Replacements in a nanobody against ribosome hibernation promoting factor

A histidine on a beta strand sits at the center of this site on ribosome hibernation promoting factor from Pseudomonadota, and all three binding loops of the starting nanobody meet it. The structures and every rise or fall in binding described here are computed, and none has been measured.

Target sequence: MQLSITGQQLEVTDSLRGYITEKMDRIERHFDHMVNAHFVLHVQKQIHEAEATLNAPGATIHANAKSGQMYAAIDTLIDKLDAQVRKYKEKQVDHHRSEGGMSANIEPLIESQEEA

Starting nanobody: AVQLQASGGGFVQPGGSLRLSCAASGFTSSTPVSGWFRQAPGKEREFVSAIIWSDGSTYYADSVKGRFTISRDNSKNTVYLQMNSLRAEDTATYYCARVEGDSSAVLGVADDYDVWGQGTQVTVSS

Backbone model:
């Protein structure tokens, strides 16, 4: 999984980068086949905003959170991402009954790569 | 209350172009994501494109990638969809939608969008 972190009007410190990386390792265990994650951190007038976009085959998840402290905003953001990842997995099961083909494409591809 | 006004639809021949606009009025909160969906008669509403306001990142359904371009104008609080190389299968009512701030969404899932505009009809026919 490719992880990028961008600061808007804020410098992304090694501490912030490490914190986000650690938290995302936990989500990646639940969200198989994640291709990349992109975080945007922004501070304006003491409001800390964190947002993230997670990309996987057939799905893109976005979440955002605000707090008076950046680490708290990131914590809330991570909770939202984790909840949405679980919700996405449930919808993927329900979509096996729909006319969409997204879930079928994901499953066969992974089995083929394991054989290699 | 935020209201979205979609416009720019019309009749066009295959291979033609149209530009859709989605203007917001009654601005009361930040908008982290704007998206376009479409619905053809007898079909479910399907995802077309989305843009992330903070960094300008764009996302497209495979069926429109390379032909459609989503963009934004922060000063006008407006989102655009430039549609080129139009095909008969692009015929649909096009809807713009927004995800409100302090939220989460799967970008291709219509139910995750909080605010919807009225549709604008796009008809591609000879």
């Amino acid at each position: 999984m490719q992880l990028s972190i961008t600061g808007q009007q804020l410098e992304v410190t090694d501490s912030l980068r490490g914190y986000i990386t650690e938290k995302m390792d936990r989500i990646e265990r639940h969200f198989d086949h994640m291709v990349n994650a992109h975080f945007v951190l922004h501070v304006q007038k003491q409001i800390h905003e964190a947002e993230a976009t997670l990309n996987a085959p057939g799905a893109t998840i976005h979440a955002n959170a605000k707090s008076g402290q950046m680490y708290a905003a990131i914590d809330t953001l991570i909770d939202k991402l984790d909840a949405q990842v679980r919700k996405y997995k449930e919808k993927q099961v329900d979509h096996h009954r729909s006319e969409g083909g997204m879930s079928a494409n994901i499953e066969p591809l992974i089995e083929s790569q394991e054989e290699a | 209350a935020v209201q979205l006004q979609a416009s720019g639809g019309g009749f066009v021949q295959p291979g033609g172009s149209l530009r859709l606009s989605c203007a917001a009025s009654g601005f009361t909160s930040s908008t982290p994501v704007s998206g376009w969906f479409r619905q053809a008669p007898g079909k479910e509403r399907e995802f077309v494109s989305a843009i992330i306001w903070s960094d300008g990142s764009t996302y497209y359904a495979d069926s429109v990638k390379g032909r459609f371009t989503i963009s934004r104008d922060n000063s006008k609080n407006t989102v655009y969809l430039q549609m080129n190389s139009l095909r008969a299968e692009d015929t649909a009512t096009y809807y713009c939608a927004r995800v409100e701030g302090d939220s989460s969404a799967v970008l291709g899932v219509a139910d995750d969008y909080d605010v919807w505009g009225q549709g604008t009809q796009v008809t591609v026919s000879s």

Numbering runs sequentially along each chain, not by an antibody scheme, and residues are the nanobody's unless marked as the target's. The histidine is target His62. Pro32 and Val33 of CDR1 and Ile52 of CDR2 rest against it, while CDR3 residues 103, 105 and 107 form backbone hydrogen bonds with target Asn64, His62 and Thr60. Each trial modifies the template, the best design so far, and is judged against it.

Trial 1 is P32Y, replacing a proline that lies against target His62 and Asn64. The score is essentially unchanged, and the template stays. Tyrosine keeps those contacts and hydrogen-bonds to target Glu49, but bonds to target Gln8 and Lys80 disappear elsewhere, perhaps offsetting the gain.

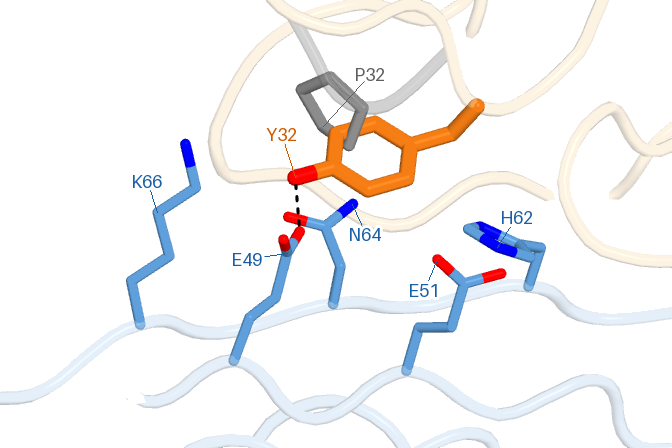
P32Y, with the old side chain gray, the new one orange, and target Glu49, Glu51, His62, Asn64 and Lys66 blue. Each close-up shows one of several predicted models, with close polar atoms joined by dashes; only those that persist from model to model count as bonds in the text.

Trial 2, Y59D/A105S, changes a CDR2 tyrosine resting on target Thr60 and the alanine paired with target His62. The variant is far less likely to bind, by the model, and cannot be placed reliably. Trading an aromatic contact for a charge may be costly, but the two replacements are not separated.

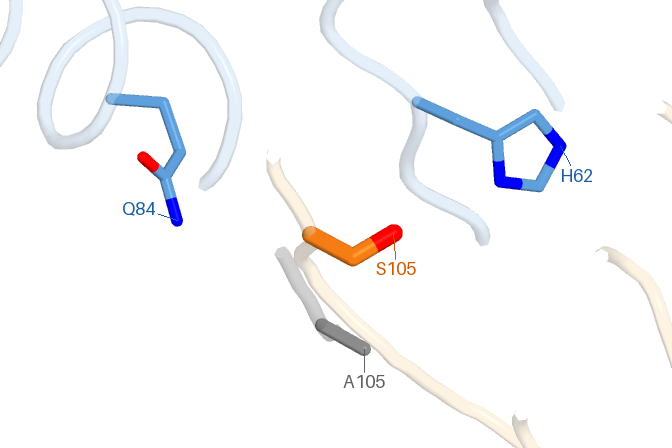
A105S beside target His62 and Gln84.

Trial 3, P32R/A105I, revisits the proline over target His62 and Asn64 and the alanine on the strand. The pair is computed to be favorable and becomes the template. Arg32 forms a salt bridge with target Glu49, Ile105 retains the backbone bond, and a shifted pose brings Ser104 to target Lys80 and Gln84 while some other hydrogen bonds lapse. Charge pairing is a plausible contributor, though either replacement could be responsible.

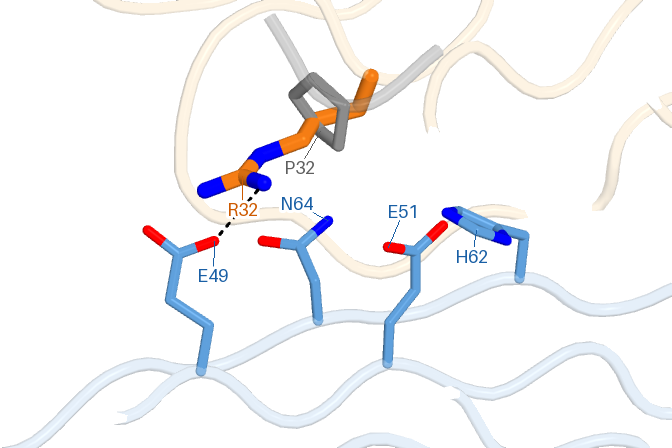
P32R with target Glu49, Glu51, His62 and Asn64.

In trial 4, V106E replaces a CDR3 valine that only grazes target Thr60, Ile61 and Gln84. It is expected to hurt greatly and is dropped. No dependable pose emerges. A carboxylate between two strand-pairing residues may be too shielded from water.

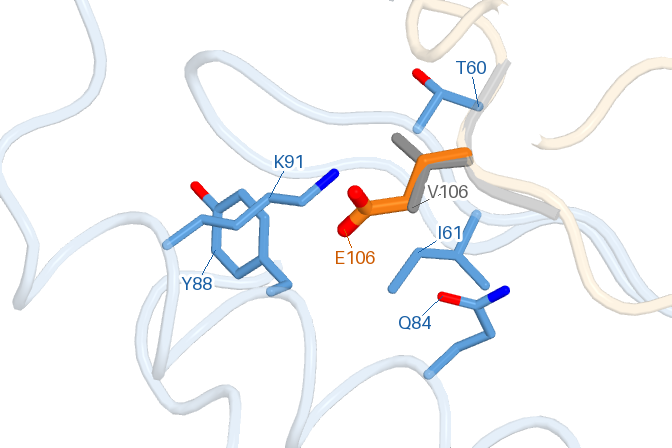
V106E laid onto the earlier pose, near target Thr60, Ile61, Gln84 and Tyr88.

Trial 5 is V33N/D102E/G108I. Val33 contacts target His62, while in CDR3 Asp102 contacts target Lys66 and Gly108 brushes target Met102. The combination is inferior by the score and is set aside. Glu102 gains a salt bridge to target Lys80 as the pose moves, but Asn33 hardly reaches the histidine, so lost nonpolar packing may outweigh that gain.

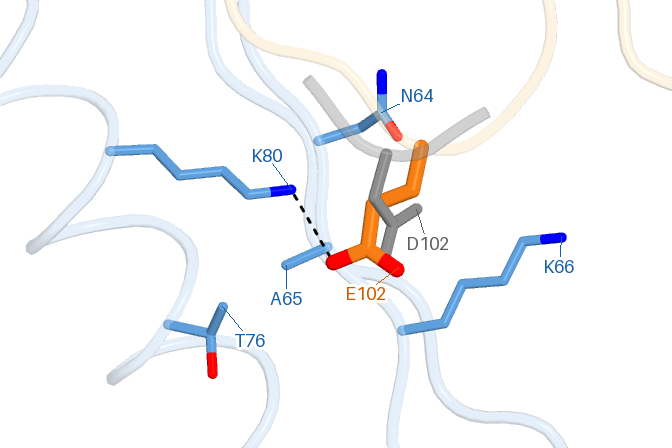
D102E among target Asn64, Ala65, Lys66 and Lys80.

Trial 6, S54T/D102E, alters the CDR2 serine bonded to target Gln8 and Glu51, along with the aspartate beside target Lys66. Predicted binding is about level, so the template stands. Thr54 preserves both bonds, and Glu102 bonds to the backbone of target Lys66. Keeping a hydroxyl and an acid probably makes these mild changes.

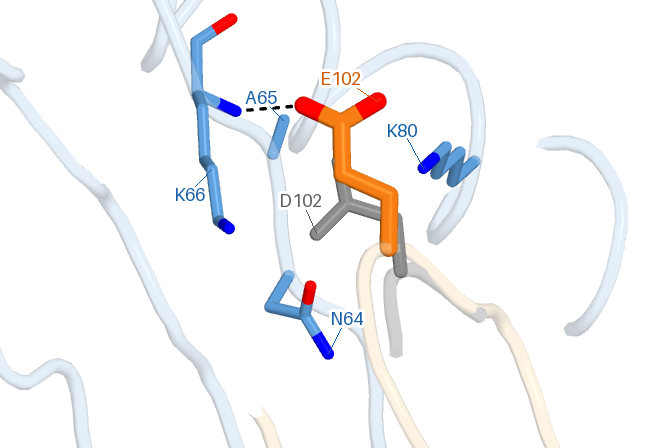
D102E with target Asn64, Ala65, Lys66 and Lys80.

Trial 7 is R32Y/S57I/I105T. Arg32 pairs with target Glu49, Ser57 in CDR2 has no lasting contact, and Ile105 bonds to target His62. The set is computed to be unfavorable and is not kept. Tyr32 offers a hydrogen bond in place of the salt bridge, Thr105 keeps the backbone bond, and Ser104 leaves target Lys80 and Gln84. Either loss could matter.

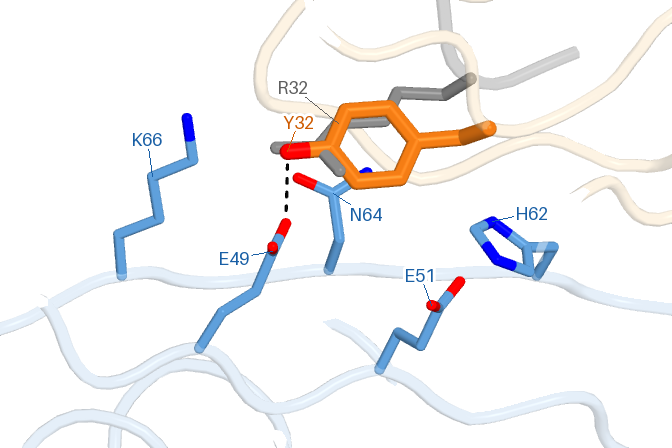
R32Y near target Glu49, Glu51, His62 and Asn64.

Trial 8, D55G, removes a CDR2 side chain at the fringe of target His38 and Val40. By the model, this variant is less likely to bind, and it is discarded. Gly55 has no stable contact, although Arg32 gains a bridge to target Glu51 in the altered pose. The contacts do not explain the decline; glycine may loosen the loop.

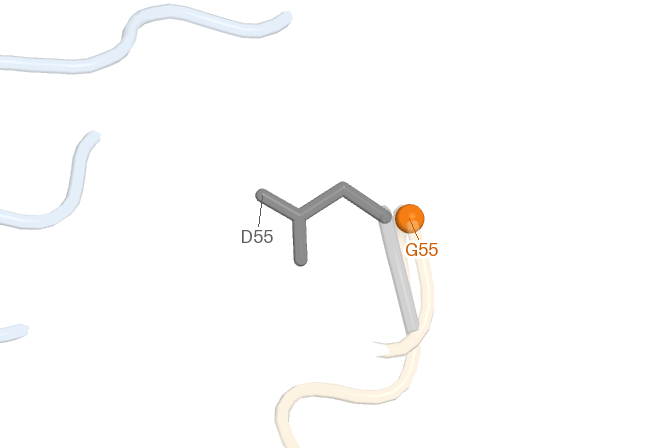
D55G, with the old binder laid onto the new pose and no target residue close enough to draw.

Trial 9, S54D/G101N, replaces the serine bonded to target Gln8 and Glu51 and a CDR3 glycine skimming target Asn64. The result is far inferior by the score and is dropped. Asp54 loses both bonds and sits against target Glu51, while Asn101 finds no steady partner. Repulsion between the acids is a likely cause, though it is not isolated.

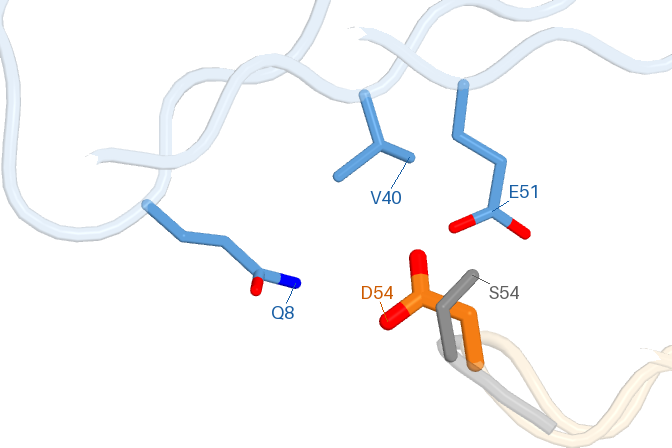
S54D facing target Gln8, Val40 and Glu51.

In trial 10, I105R changes the residue whose backbone pairs with target His62. The replacement is expected to hurt, and isoleucine stays. Arginine adds hydrogen bonds to target His62 and Asn64, but the pose shifts and Ser103 loses one bond to that asparagine. The long, charged side chain may disturb the fit along the strand.

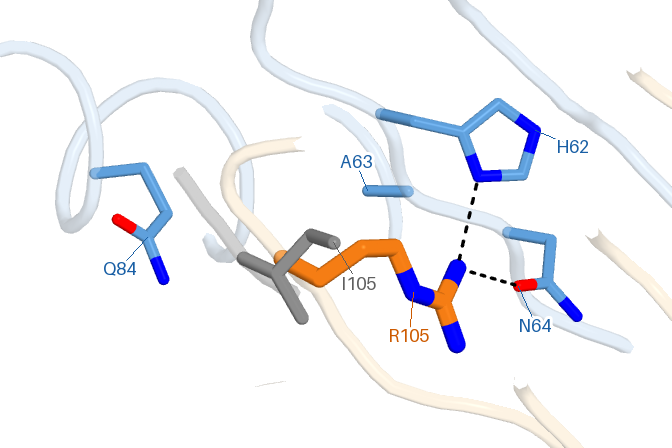
I105R with target His62, Ala63, Asn64 and Gln84.

Trial 11 is D55N/S103I. Asp55 lightly touches target His38 and Val40, and Ser103 bonds to target Asn64 through both backbone and side chain. Computed to be unfavorable, the pair is left behind. Asn55 remains peripheral, while Ile103 keeps the backbone bonds and leans on target His62. The missing hydroxyl bond may account for the decline, but so might the missing charge at 55.

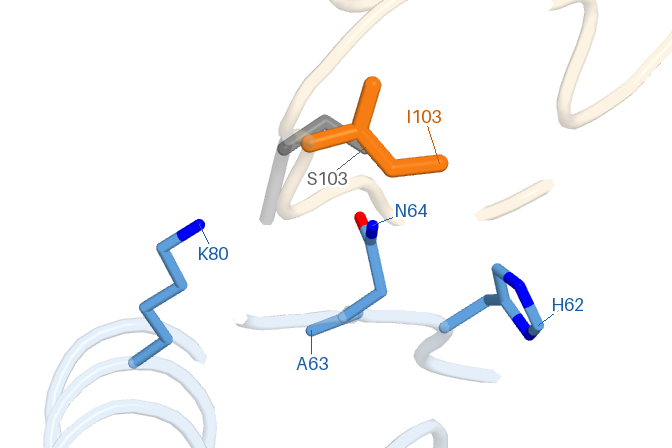
S103I beside target His62, Ala63, Asn64 and Lys80.

Trial 12, I105V, trims one carbon from the residue paired with target His62. The model sees little difference, and the template is retained. Valine keeps the backbone bond and lies against the histidine. Arg32 reaches target Glu51 and Gly101 bonds to target Asn64, but Ser104 gives up target Lys80 and Gln84, suggesting an even exchange.

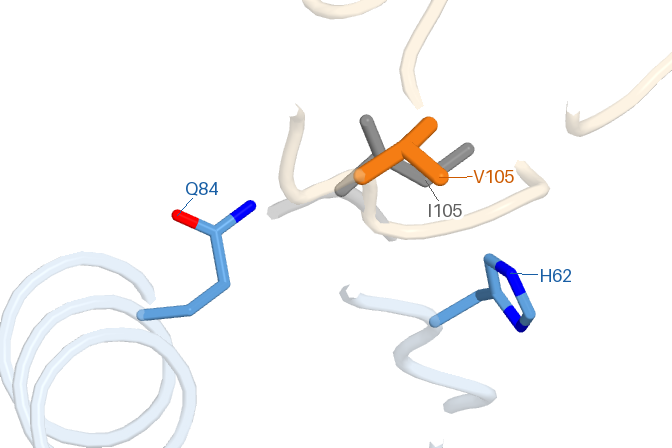
I105V near target His62 and Gln84, with the old binder laid onto the new pose.

Trial 13, S103Y/L107Q, changes both ends of the paired stretch: the serine bonded to target Asn64 and the leucine against target Thr60 and Met102. It is computed to be strongly unfavorable and is abandoned. The nanobody has no trustworthy placement. Crowding at 103 or lost nonpolar contact at 107 could undo the pairing.

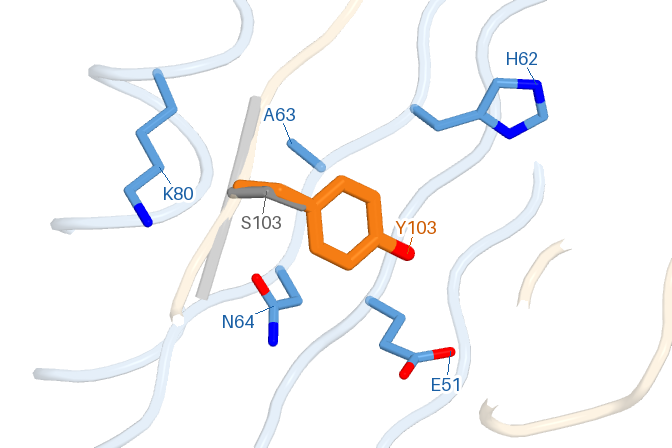
S103Y among target Glu51, His62, Ala63, Asn64 and Lys80.

Trial 14 is S57T/S104N/I105V. Ser57 has no regular partner, Ser104 meets target Lys80 and Gln84 on a helix, and Ile105 pairs with target His62. This variant is superior by the score and becomes the template. Asn104 bonds to target Gln84 through its side chain, Val105 rests on the histidine, and Thr57 stays free. Salt bridges also form to target Glu51 and Lys80. Since I105V alone makes little difference, the gain probably involves the other replacements, with the amide at 104 the more direct candidate.

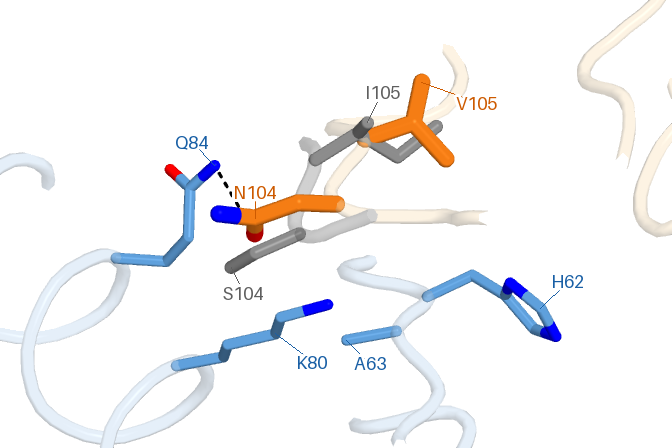
S104N and I105V with target His62, Ala63, Lys80 and Gln84.

Trial 15 applies V106E to this template, where the valine lies loosely by target Ala59, Thr60, Ile61 and Gln84. Binding is much less likely, by the model, and valine stays. Glu106 settles against target Tyr88, the nanobody shifts, and both the Arg32 bridge to target Glu49 and the Ile52 contact with target His62 vanish. As in trial 4, the original pose seems unable to house this acid.

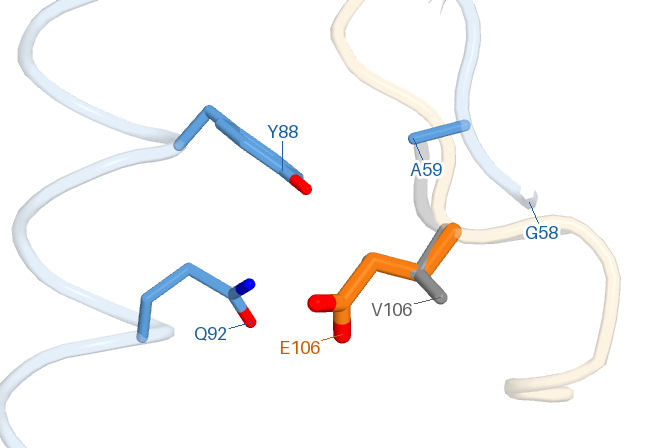
V106E near target Gly58, Ala59, Tyr88 and Gln92, with the old binder laid onto the new pose.

Trial 16, V105I, lengthens the valine that pairs with and rests on target His62. It is expected to help and is carried forward. The backbone bond persists, while the salt bridges to target Glu51 and Lys80 disappear, so the contacts do not explain the gain. Comparison with trial 12 suggests that the preference for isoleucine depends on the surrounding sequence.

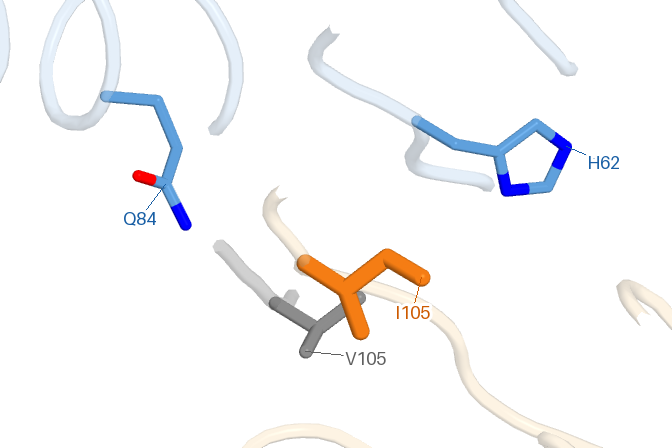
V105I beside target His62 and Gln84.

The best design overall comes from trial 16 and carries P32R/S57T/S104N/A105I. It is far superior to the start by the score, and its interface is predicted with confidence.

Final nanobody: AVQLQASGGGFVQPGGSLRLSCAASGFTSSTRVSGWFRQAPGKEREFVSAIIWSDGTTYYADSVKGRFTISRDNSKNTVYLQMNSLRAEDTATYYCARVEGDSNIVLGVADDYDVWGQGTQVTVSS

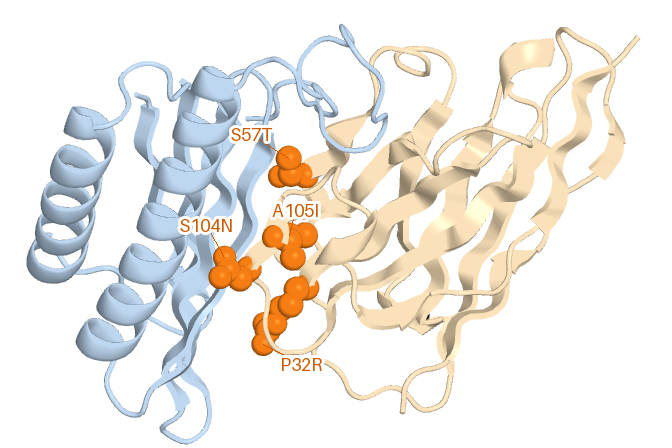
The final complex, with the target pale blue, the nanobody pale orange and side chains that differ from the start as orange spheres.

The predictions favor a binder whose CDR3 backbone pairs with target Thr60, His62 and Asn64, using a small hydroxyl residue at 103, a branched nonpolar one at 105 and leucine at 107. Nonpolar Val33 and Ile52 cover the histidine, and aromatic Tyr59 covers target Thr53, Asn55 and Thr60. Around this core, the favored design places arginine at 32 for target Glu49, a hydroxyl at 54 for target Glu51, aspartate at 55 near target His38 and an amide at 104 for target Gln84, although many of these preferences rest on combined replacements. The model disfavors glutamate at 106, arginine at 105, glycine at 55 and probably an acid at 54 or bulk at 103. Extra polar contacts alone do not reliably improve predicted binding, and even a residue with little visible contact can be hard to replace.